Engineer: A tryptophan sits among acidic residues on a helix of our target, a bacterial toxin, facing the loops of an antibody Fv.

The target sequence is: MLKILTSPEAENDLDEIWWYIAQDNPDSADKLLDEIEETSRKLARFINMGRSRDELHPGLKSFPVGMYLIFYMPICGGIEIVRVLHGMMDIDSFF

The starting antibody is: VH: QVQLVQSGAEVKKPGSSVKVSCKASGGSFSNVMISWVRQAPGQGLEYLGYIVPVLDKTNYNEKFKGRVTITADKSTSTAYMELSSLRSEDTAVYYCARSAINPFIPPYLMEVWGQGTMVTVSS VL: DVVMTQSPLSLPVTLGQPASISCRSSQSLVNRRGKTSLNWFQQRPGQSPRRLIYKISNRASGVPDRFSGSGSGTDFTLKISRVEAEDVGVYYCMQKSVGPSTFGQGTKLEIK

Here is the predicted structure of the unmutated complex.
């Protein structure tokens, strides 16, 4: 089984995304987090699916899910999810 | 770092509207949520709603839905709260407060509040 | 909406002694991920509120370590291990977990 590690920062990102969306619709919040999880499994298989984001941090990649971006890096045996950010935000301020 | 500076005190008549501004200085407006909270004299805090300027997304406390409008101007880093059909019970200090938007600030989360704007509704 | 109930509403404390403020929610604040956004704010006389504690037990930047938060589910507590003169003011709990954010009614801390 491929590894998917989630950084403490990304865990907090996911919590805040859930709370933010769930204020309007908890089912939509759950659906988005399920889509992020499913996409993370795909990224662990196909690491180069994401766009290179070396301008933010060496080795970093990103991949969209809805309005959000999964930021991840390769690790031995899989990936690490580094952050999950809304695509319209000022991304540089997080790195 | 970031400061929130609100517009000055206002005296209004019942039935009119008030628009309070909240200007952010010393920081980015692009990764924030601006919330509005009020406090009637001698009373506790009451949540009104928020705006996420970069997403153009608002959310309102249902108690005030239909009377409160929250907007923002990213070019001036200013949020606005407008309360219409004012009543004497709307007399309060109105605060804006900044939170970093998801994902969020490291363990030393900055929670910044404006100085408050007194709105007095009287005949 | 979630009702947040604080106890006591008035808390006179001798300088240097501990203080404890309770906050209870009308429903569980635990979400499907097992997380809770329960926060504490301090409002000193004549000042805007400031955040003390977020996510139950995390101190905000610049908050002295004599402040601590605890609790789960529906019951939460703010403790001050040794009250100082600057701690006078009103303390509010606030939940962000369920529906619109709601505040407790406040606890006024005074030095005897």
């Amino acid at each position: 089984m491929l590894k998917i590690l989630t950084s403490p920062e990304a865990e907090n990102d996911l919590d805040e995304i859930w709370w933010y969306i769930a204020q309007d619709n908890p089912d939509s919040a759950d659906k988005l987090l399920d889509e992020i999880e499913e996409t993370s499994r795909k990224l662990a298989r196909f690491i180069n699916m994401g766009r290179s984001r070396d301008e933010l941090h060496p080795g970093l990649k990103s991949f969209p899910v809805g309005m959000y971006l999964i930021f991840y890096m390769p690790i031995c045996g899989g990936i690490e999810i580094v952050r999950v950010l809304h695509g319209m935000m000022d991304i540089d301020s997080f790195f | 770092q970031v400061q929130l500076v609100q517009s000055g005190a206002e005296v209004k008549k019942p039935g009119s509207s008030v628009k309070v501004s909240c200007k952010a200085s010393g920081g980015s407006f692009s990764n924030v949520m601006i919330s509005w909270v009020r406090q009637a004299p001698g009373q506790g805090l009451e949540y009104l709603g928020y705006i996420v300027p970069v997403l153009d997304k608002t959310n309102y406390n249902e108690k005030f839905k239909g009377r409160v409008t929250i907007t923002a101007d990213k070019s001036t880093s200013t949020a606005y709260m407008e309360l219409s059909s004012l009543r004497s019970e709307d007399t309060a200090v109105y605060y804006c407060a900044r939170s970093a938007i998801n994902p969020f600030i490291p363990p030393y989360l900055m929670e910044v509040w404006g100085q408050g704007t007194m709105v007095t509704v009287s005949s | 909406d979630v009702v947040m109930t604080q106890s006591p509403l008035s808390l006179p404390v001798t300088l240097g002694q501990p203080a404890s403020i309770s906050c209870r929610s009308s429903q569980s604040l635990v979400n499907r991920r097992g997380k809770t956004s329960l926060n504490w704010f301090q409002q000193r006389p004549g000042q805007s509120p400031r955040r003390l504690i977020y996510k139950i037990s995390n101190r905000a930047s610049g908050v002295p370590d004599r402040f601590s938060g605890s609790g789960s589910g529906t019951d939460f507590t703010l403790k001050i291990s040794r009250v100082e003169a600057e701690d006078v003011g009103v303390y509010y709990c606030m939940q962000k977990s369920v529906g619109p954010s709601t505040f407790g009614q406040g606890t006024k801390l005074e030095i005897k």

Analyst: Every verdict on binding comes from a prediction of the interface, so structures and outcomes alike are computed, not measured. Numbering is sequential along each chain, with no antibody scheme applied. I mark antibody residues as heavy-chain or light-chain; the rest belong to the toxin.

Engineer: Light-chain Arg33, in CDR-L1, forms salt bridges with Glu11 and Asp15 and lies against Trp18 and Leu33. Does R33Y damage the interface?

Analyst: Yes, predicted binding suffers, so the starting design stays. The tyrosine variant cannot be placed reliably on the target. Losing a positive charge beside two carboxylates is a plausible cause.

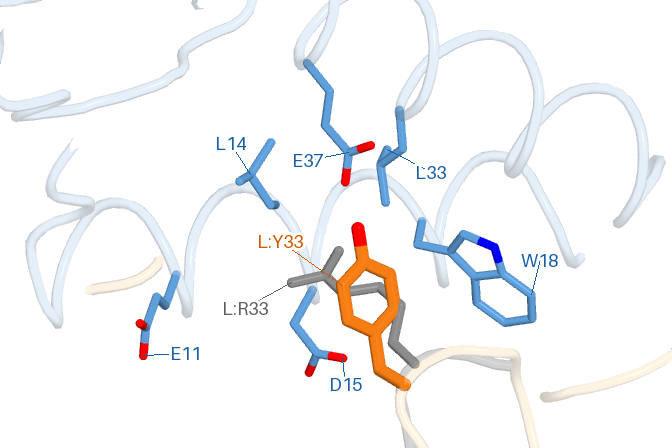
Light-chain R33Y is shown with the old side chain gray, the new one orange, and target residues including Glu11, Asp15 and Trp18 blue. Dashes in these pictures mark polar contacts in a single prediction; the discussion ignores those that don't recur across predictions.

Engineer: Light-chain Lys96, in CDR-L3, pairs with Glu16. How does K96S fare against the starting design?

Analyst: It fares better in the prediction and is carried forward. The salt bridge gives way to a backbone hydrogen bond with Trp19. Heavy-chain Tyr108 gains contact with Trp19 and light-chain Arg33 with Leu14, while heavy-chain Tyr50 leaves Tyr20 and light-chain Ser37 leaves Trp19. Perhaps the shorter side chain lets the loops settle more comfortably around the tryptophan.

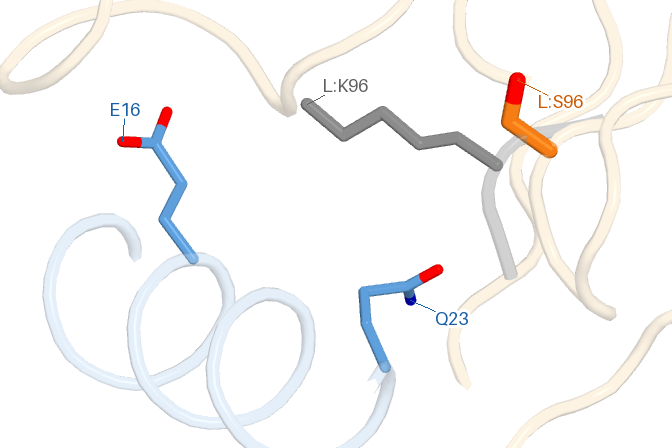
Light-chain K96S is shown with the target's Glu16 and Gln23.

Engineer: Heavy-chain Asn102, in CDR-H3, only grazes Glu16, Arg83 and Phe94. Following N102S, how does the binder compare with the best design so far?

Analyst: It is expected to bind comparably, and asparagine stays. Serine makes no lasting contact with the target, which suggests those faint touches contribute little.

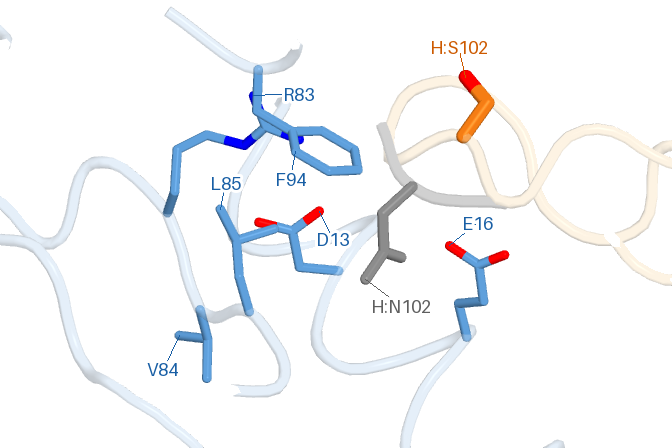
Heavy-chain N102S appears with target residues including Glu16, Arg83 and Phe94.

Engineer: In the same loop, heavy-chain Pro106 just brushes Glu16. Is P106H harmful or helpful?

Analyst: Neither, by the prediction, so proline remains. Histidine hydrogen-bonds to Asn12 and rests against it and Glu16. Heavy-chain Val52 gains contact with Tyr20, but heavy-chain Tyr108 loses Trp19, so the gains and losses may cancel.

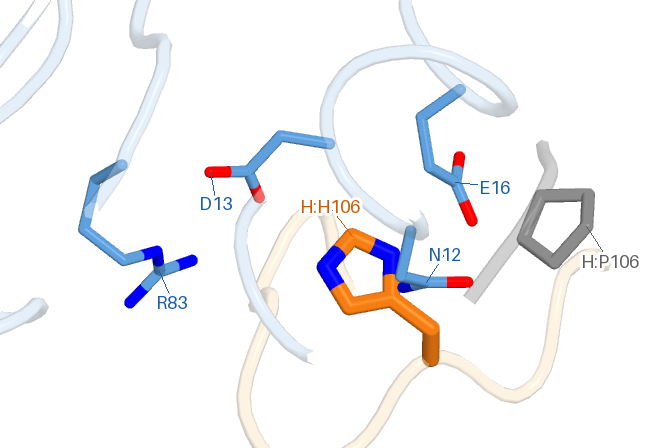
Heavy-chain P106H is shown near Asn12 and Glu16, with the old binder laid onto the new pose.

Engineer: Heavy-chain Asn31, in CDR-H1, sits against Met89 and Phe94 and hydrogen-bonds to Ser93 and the backbone of Asp90. Is N31D predicted to be the better binder?

Analyst: No, it is predicted to be far worse and is dropped. No dependable pose emerges. Aspartate has nearly the same shape, but it lacks the amide's hydrogen-bond donor and would bring a negative charge near Asp90. Either could explain the loss.

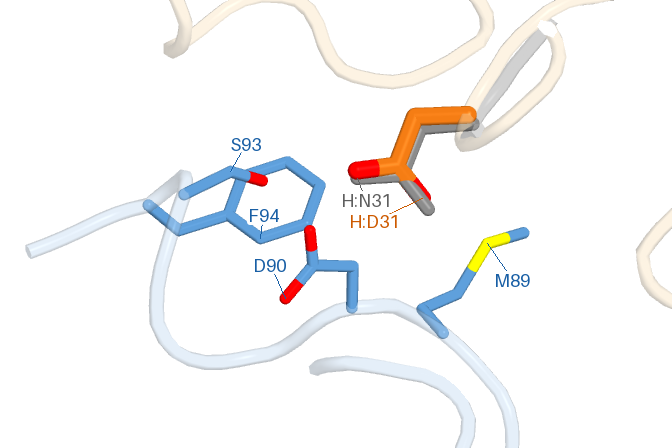
Heavy-chain N31D is laid onto the earlier design's pose beside Met89, Asp90, Ser93 and Phe94.

Engineer: Heavy-chain Tyr108, in CDR-H3, leans on Trp19. Does Y108F reduce binding?

Analyst: No, modelled binding holds, though tyrosine is retained. Phenylalanine meets Trp19 too, so the hydroxyl seems dispensable for this contact.

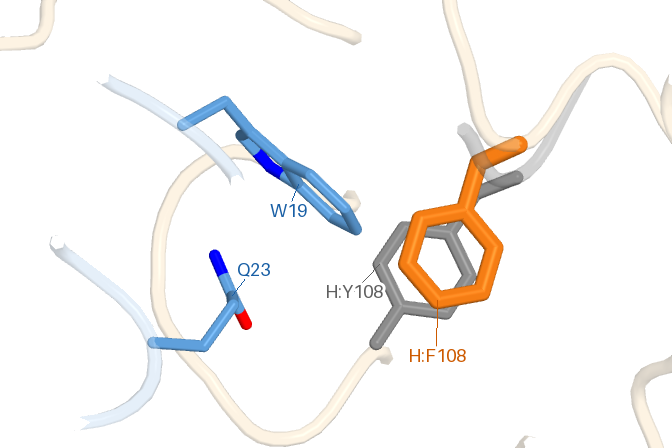
Heavy-chain Y108F is shown with the target's Trp19 and Gln23.

Engineer: Light-chain Arg32, in CDR-L1, lies against Trp18 and Pro26 and forms salt bridges with Asp27 and Asp30. Can you tell me whether R32K damages the interface?

Analyst: Yes, predicted binding suffers badly, and arginine stays. The variant has no trustworthy pose from which to read contacts. Since lysine keeps the charge, the site probably needs arginine's broad, flat guanidinium group, which can span two carboxylates.

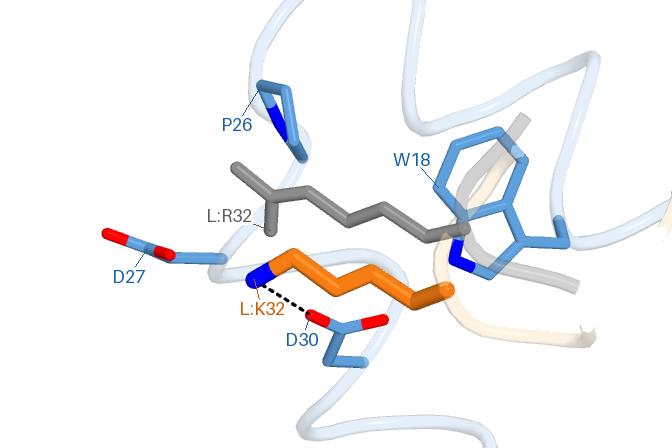
Light-chain R32K appears with Trp18, Pro26, Asp27 and Asp30.

Engineer: Heavy-chain Ile105, in CDR-H3, hardly reaches Glu16. How does I105S fare against the best design so far?

Analyst: It is computed to fare better and is kept. Serine itself only skims Asn12 and Glu16, so its own contacts don't explain the gain. Elsewhere, heavy-chain Tyr50, Pro103 and Leu109 pick up Gln23, Asp13 and Trp19 respectively, while heavy-chain Tyr108 loses Trp19. A small polar residue may let the loop sit differently on this polar surface.

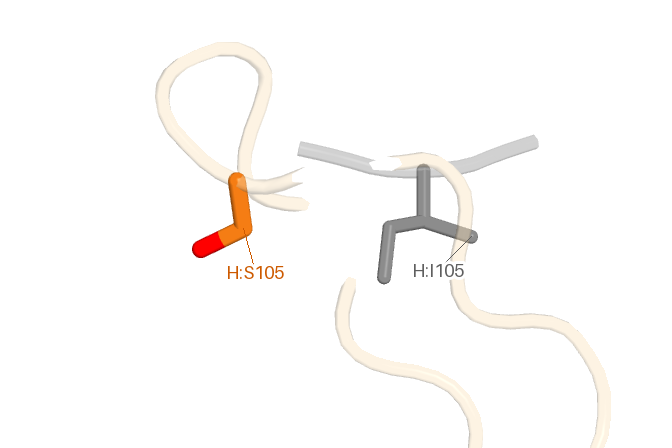
Heavy-chain I105S is shown with the old binder laid onto the new pose and no target residue close enough to draw.

Engineer: Light-chain Ser37, in CDR-L1, now has no persistent contact with the target. After S37Y, how does the binder compare?

Analyst: It is predicted to bind better and becomes the best design so far. Tyrosine reaches Trp19, and its ring probably offers the indole a surface that serine cannot. Heavy-chain Pro107 also gains Trp19, and heavy-chain Asn31 settles against Asp90. Meanwhile, heavy-chain Tyr50, Phe104 and Leu109 let go of Gln23, Glu9 and Trp19 respectively.

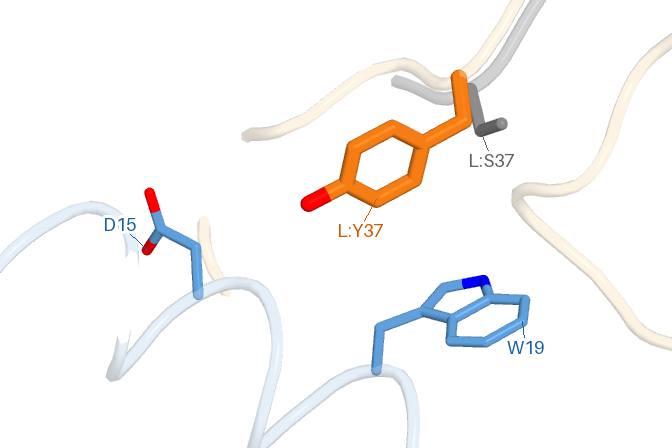
Light-chain S37Y is shown beside Asp15 and Trp19.

Engineer: Light-chain Arg33 still bridges Glu11 and Asp15 and touches Trp18 and Leu33. Does R33H help or harm?

Analyst: It harms predicted binding greatly and is set aside. Histidine hydrogen-bonds to Asp15 and contacts it and Trp18, but both salt bridges vanish. Heavy-chain Val54 also loses Met88, and heavy-chain Pro103 loses Phe94. Histidine is shorter and mostly neutral, so it likely cannot serve both acids.

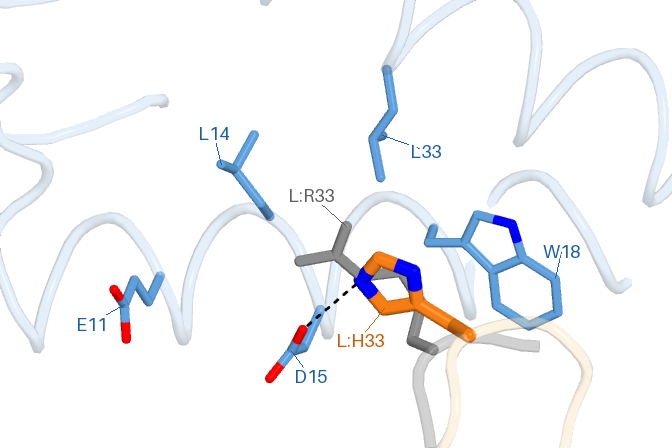
Light-chain R33H appears with Glu11, Leu14, Asp15, Trp18 and Leu33 of the target.

Engineer: Light-chain Gly99, in CDR-L3, makes only glancing contact with Gln23. Is G99S predicted to bind better?

Analyst: No, it is predicted to be comparable, so glycine stays. Serine touches Gln23 just as lightly, and heavy-chain Val54 loses Met88. This peripheral position seems to have room for a small side chain without rewarding it.

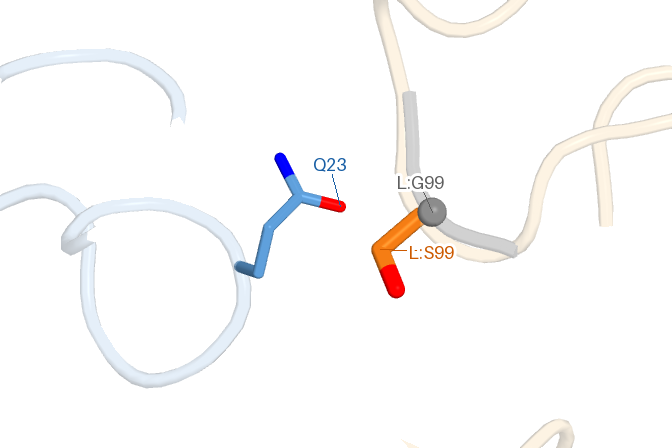
Light-chain G99S is shown beside Gln23.

Engineer: Heavy-chain Pro103, in CDR-H3, nestles against Glu9, Arg83 and Phe94, with a backbone hydrogen bond to Asn12. Does P103T reduce binding?

Analyst: No, computed binding holds, and proline is retained. Threonine merely grazes Glu16 and Phe94. The contacts don't explain why giving up so much costs so little.

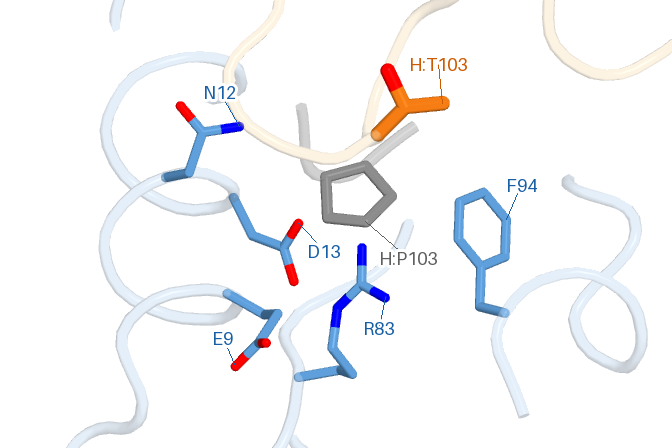
Heavy-chain P103T appears with target residues including Glu9, Asn12, Arg83 and Phe94.

Engineer: On the best design so far, light-chain Arg33 keeps its partners Glu11, Asp15, Trp18 and Leu33. Does R33Y damage the interface in this background?

Analyst: Yes, binding is expected to suffer severely, so arginine remains. Tyrosine lies against Trp18, Asp30 and Leu33 and hydrogen-bonds to Asp34 and the Asp30 backbone. Light-chain Tyr37 and Lys55 engage Asp15, and light-chain Ser96 closes on Trp19 as heavy-chain Pro107 leaves it. Apparently none of this replaces arginine's paired salt bridges.

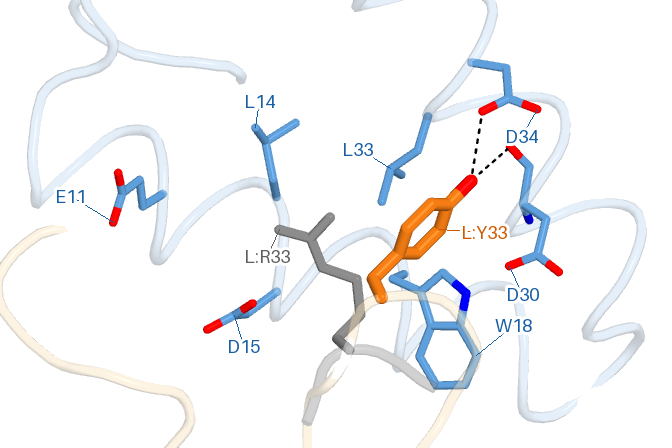
Light-chain R33Y is shown with target residues including Glu11, Asp15, Trp18, Asp30 and Asp34.

Engineer: Light-chain Lys35, also in CDR-L1, rests against Asp15 and forms a salt bridge with it. Briefly, how does K35Y fare?

Analyst: It fares far worse in the prediction and is not kept. Tyrosine still touches Asp15, and light-chain Arg33 gains packing there, but the salt bridge from position 35 is gone with no hydrogen bond in its place. A bulky ring probably crowds the carboxylate without satisfying it.

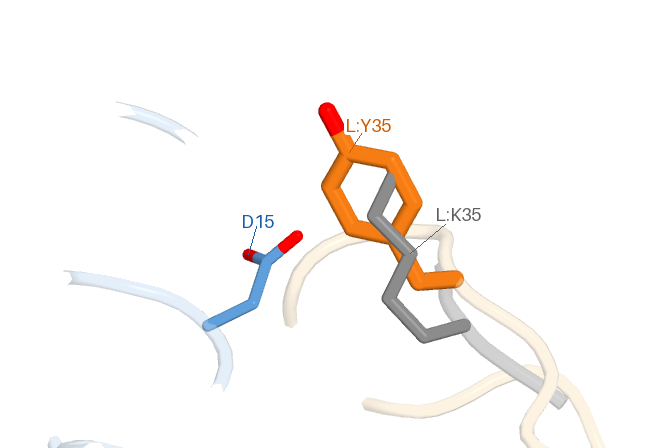
Light-chain K35Y is shown beside Asp15.

Engineer: Following K35Q, which replaces that same light-chain lysine paired with Asp15, how does the binder compare with the best design so far?

Analyst: Its modelled binding is comparable, and lysine stays. Glutamine lies against Asp15 and hydrogen-bonds to it. Together with the tyrosine result, this suggests that a flexible hydrogen-bond donor is enough here, charged or not.

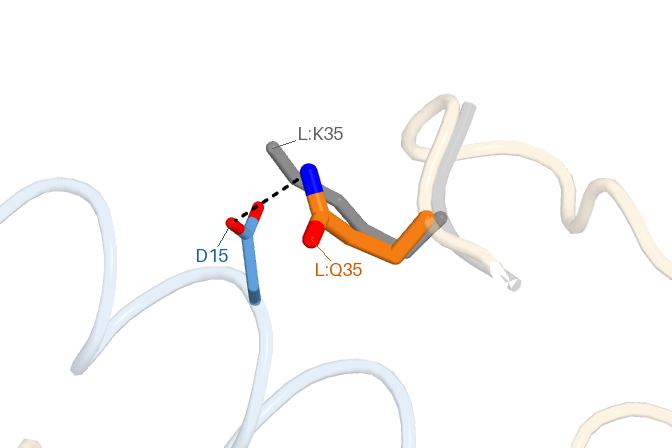
Light-chain K35Q appears with the target's Asp15.

Engineer: Light-chain Tyr37 sits against Trp19. Is Y37K harmful or helpful?

Analyst: Harmful, according to the prediction, so tyrosine is kept. Lysine still contacts Trp19, and both it and light-chain Lys55 form salt bridges with Glu16. Since tyrosine outranks both serine and lysine, an aromatic ring against the tryptophan seems worth more than extra charge pairs.

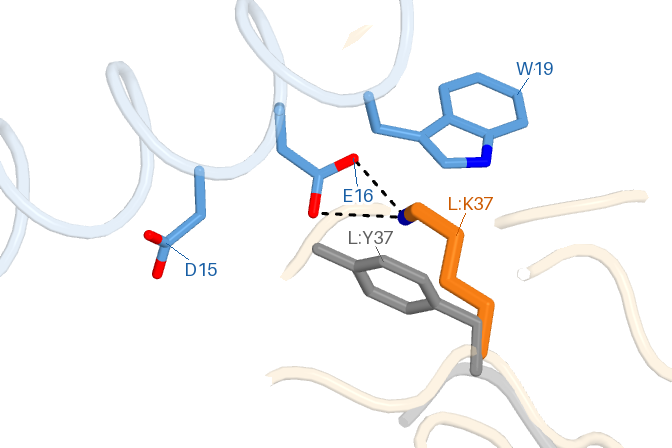
Light-chain Y37K is shown with Asp15, Glu16 and Trp19.

Engineer: R33D reverses the charge of light-chain Arg33, which pairs with Glu11 and Asp15 beside Trp18 and Leu33. Does it reduce binding?

Analyst: Yes, it sharply reduces predicted binding and is dropped. Aspartate keeps contact with Trp18 but puts its negative charge close to Asp15. Light-chain Tyr37 hydrogen-bonds to the Asp15 backbone and light-chain Lys55 pairs with its side chain, yet repulsion and the lost salt bridges likely outweigh that.

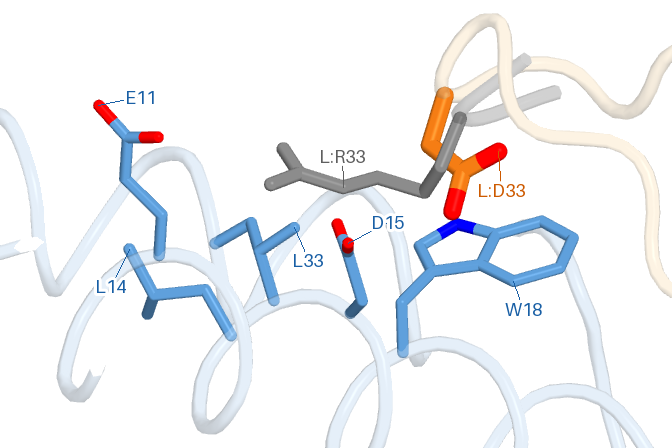
Light-chain R33D appears with target residues including Glu11, Asp15 and Trp18.

Engineer: Which design is best overall?

Analyst: The one carrying light-chain K96S, heavy-chain I105S and light-chain S37Y. It is predicted to bind far better than the start, and its interface is modelled with confidence.

Its sequence is: VH: QVQLVQSGAEVKKPGSSVKVSCKASGGSFSNVMISWVRQAPGQGLEYLGYIVPVLDKTNYNEKFKGRVTITADKSTSTAYMELSSLRSEDTAVYYCARSAINPFSPPYLMEVWGQGTMVTVSS VL: DVVMTQSPLSLPVTLGQPASISCRSSQSLVNRRGKTYLNWFQQRPGQSPRRLIYKISNRASGVPDRFSGSGSGTDFTLKISRVEAEDVGVYYCMQSSVGPSTFGQGTKLEIK

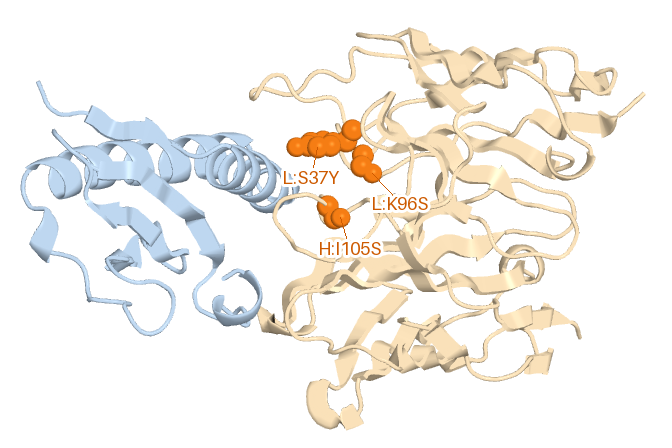
The whole final complex is shown with the target pale blue, the binder pale orange, and the side chains that differ from the start as orange spheres.

Engineer: What does this target want from a binder?

Analyst: The predictions favor arginines at light-chain 32 and 33, flanking Trp18 and each pairing with two acids, and a flexible donor such as lysine or glutamine at light-chain 35 for Asp15. Around Trp19, they favor tyrosine at light-chain 37 and a small serine at light-chain 96, while heavy-chain 108 accepts tyrosine or phenylalanine. They also prefer the neutral amide of heavy-chain Asn31 beside Asp90 and Ser93, and serine over isoleucine at heavy-chain 105.

Heavy-chain 102, 103 and 106 and light-chain 99 tolerate the mutations tried. Heavy-chain Val52, Val54, Leu55 and Lys57 cover Tyr20 and Met88 between them, but their importance is untested.

The predictions argue against replacing either arginine, and against aspartate at heavy-chain 31 or tyrosine at light-chain 35. They also disfavor lysine at light-chain 37 or 96, despite its salt bridge to Glu16, so positive charge appears to suit this acidic surface only at particular positions.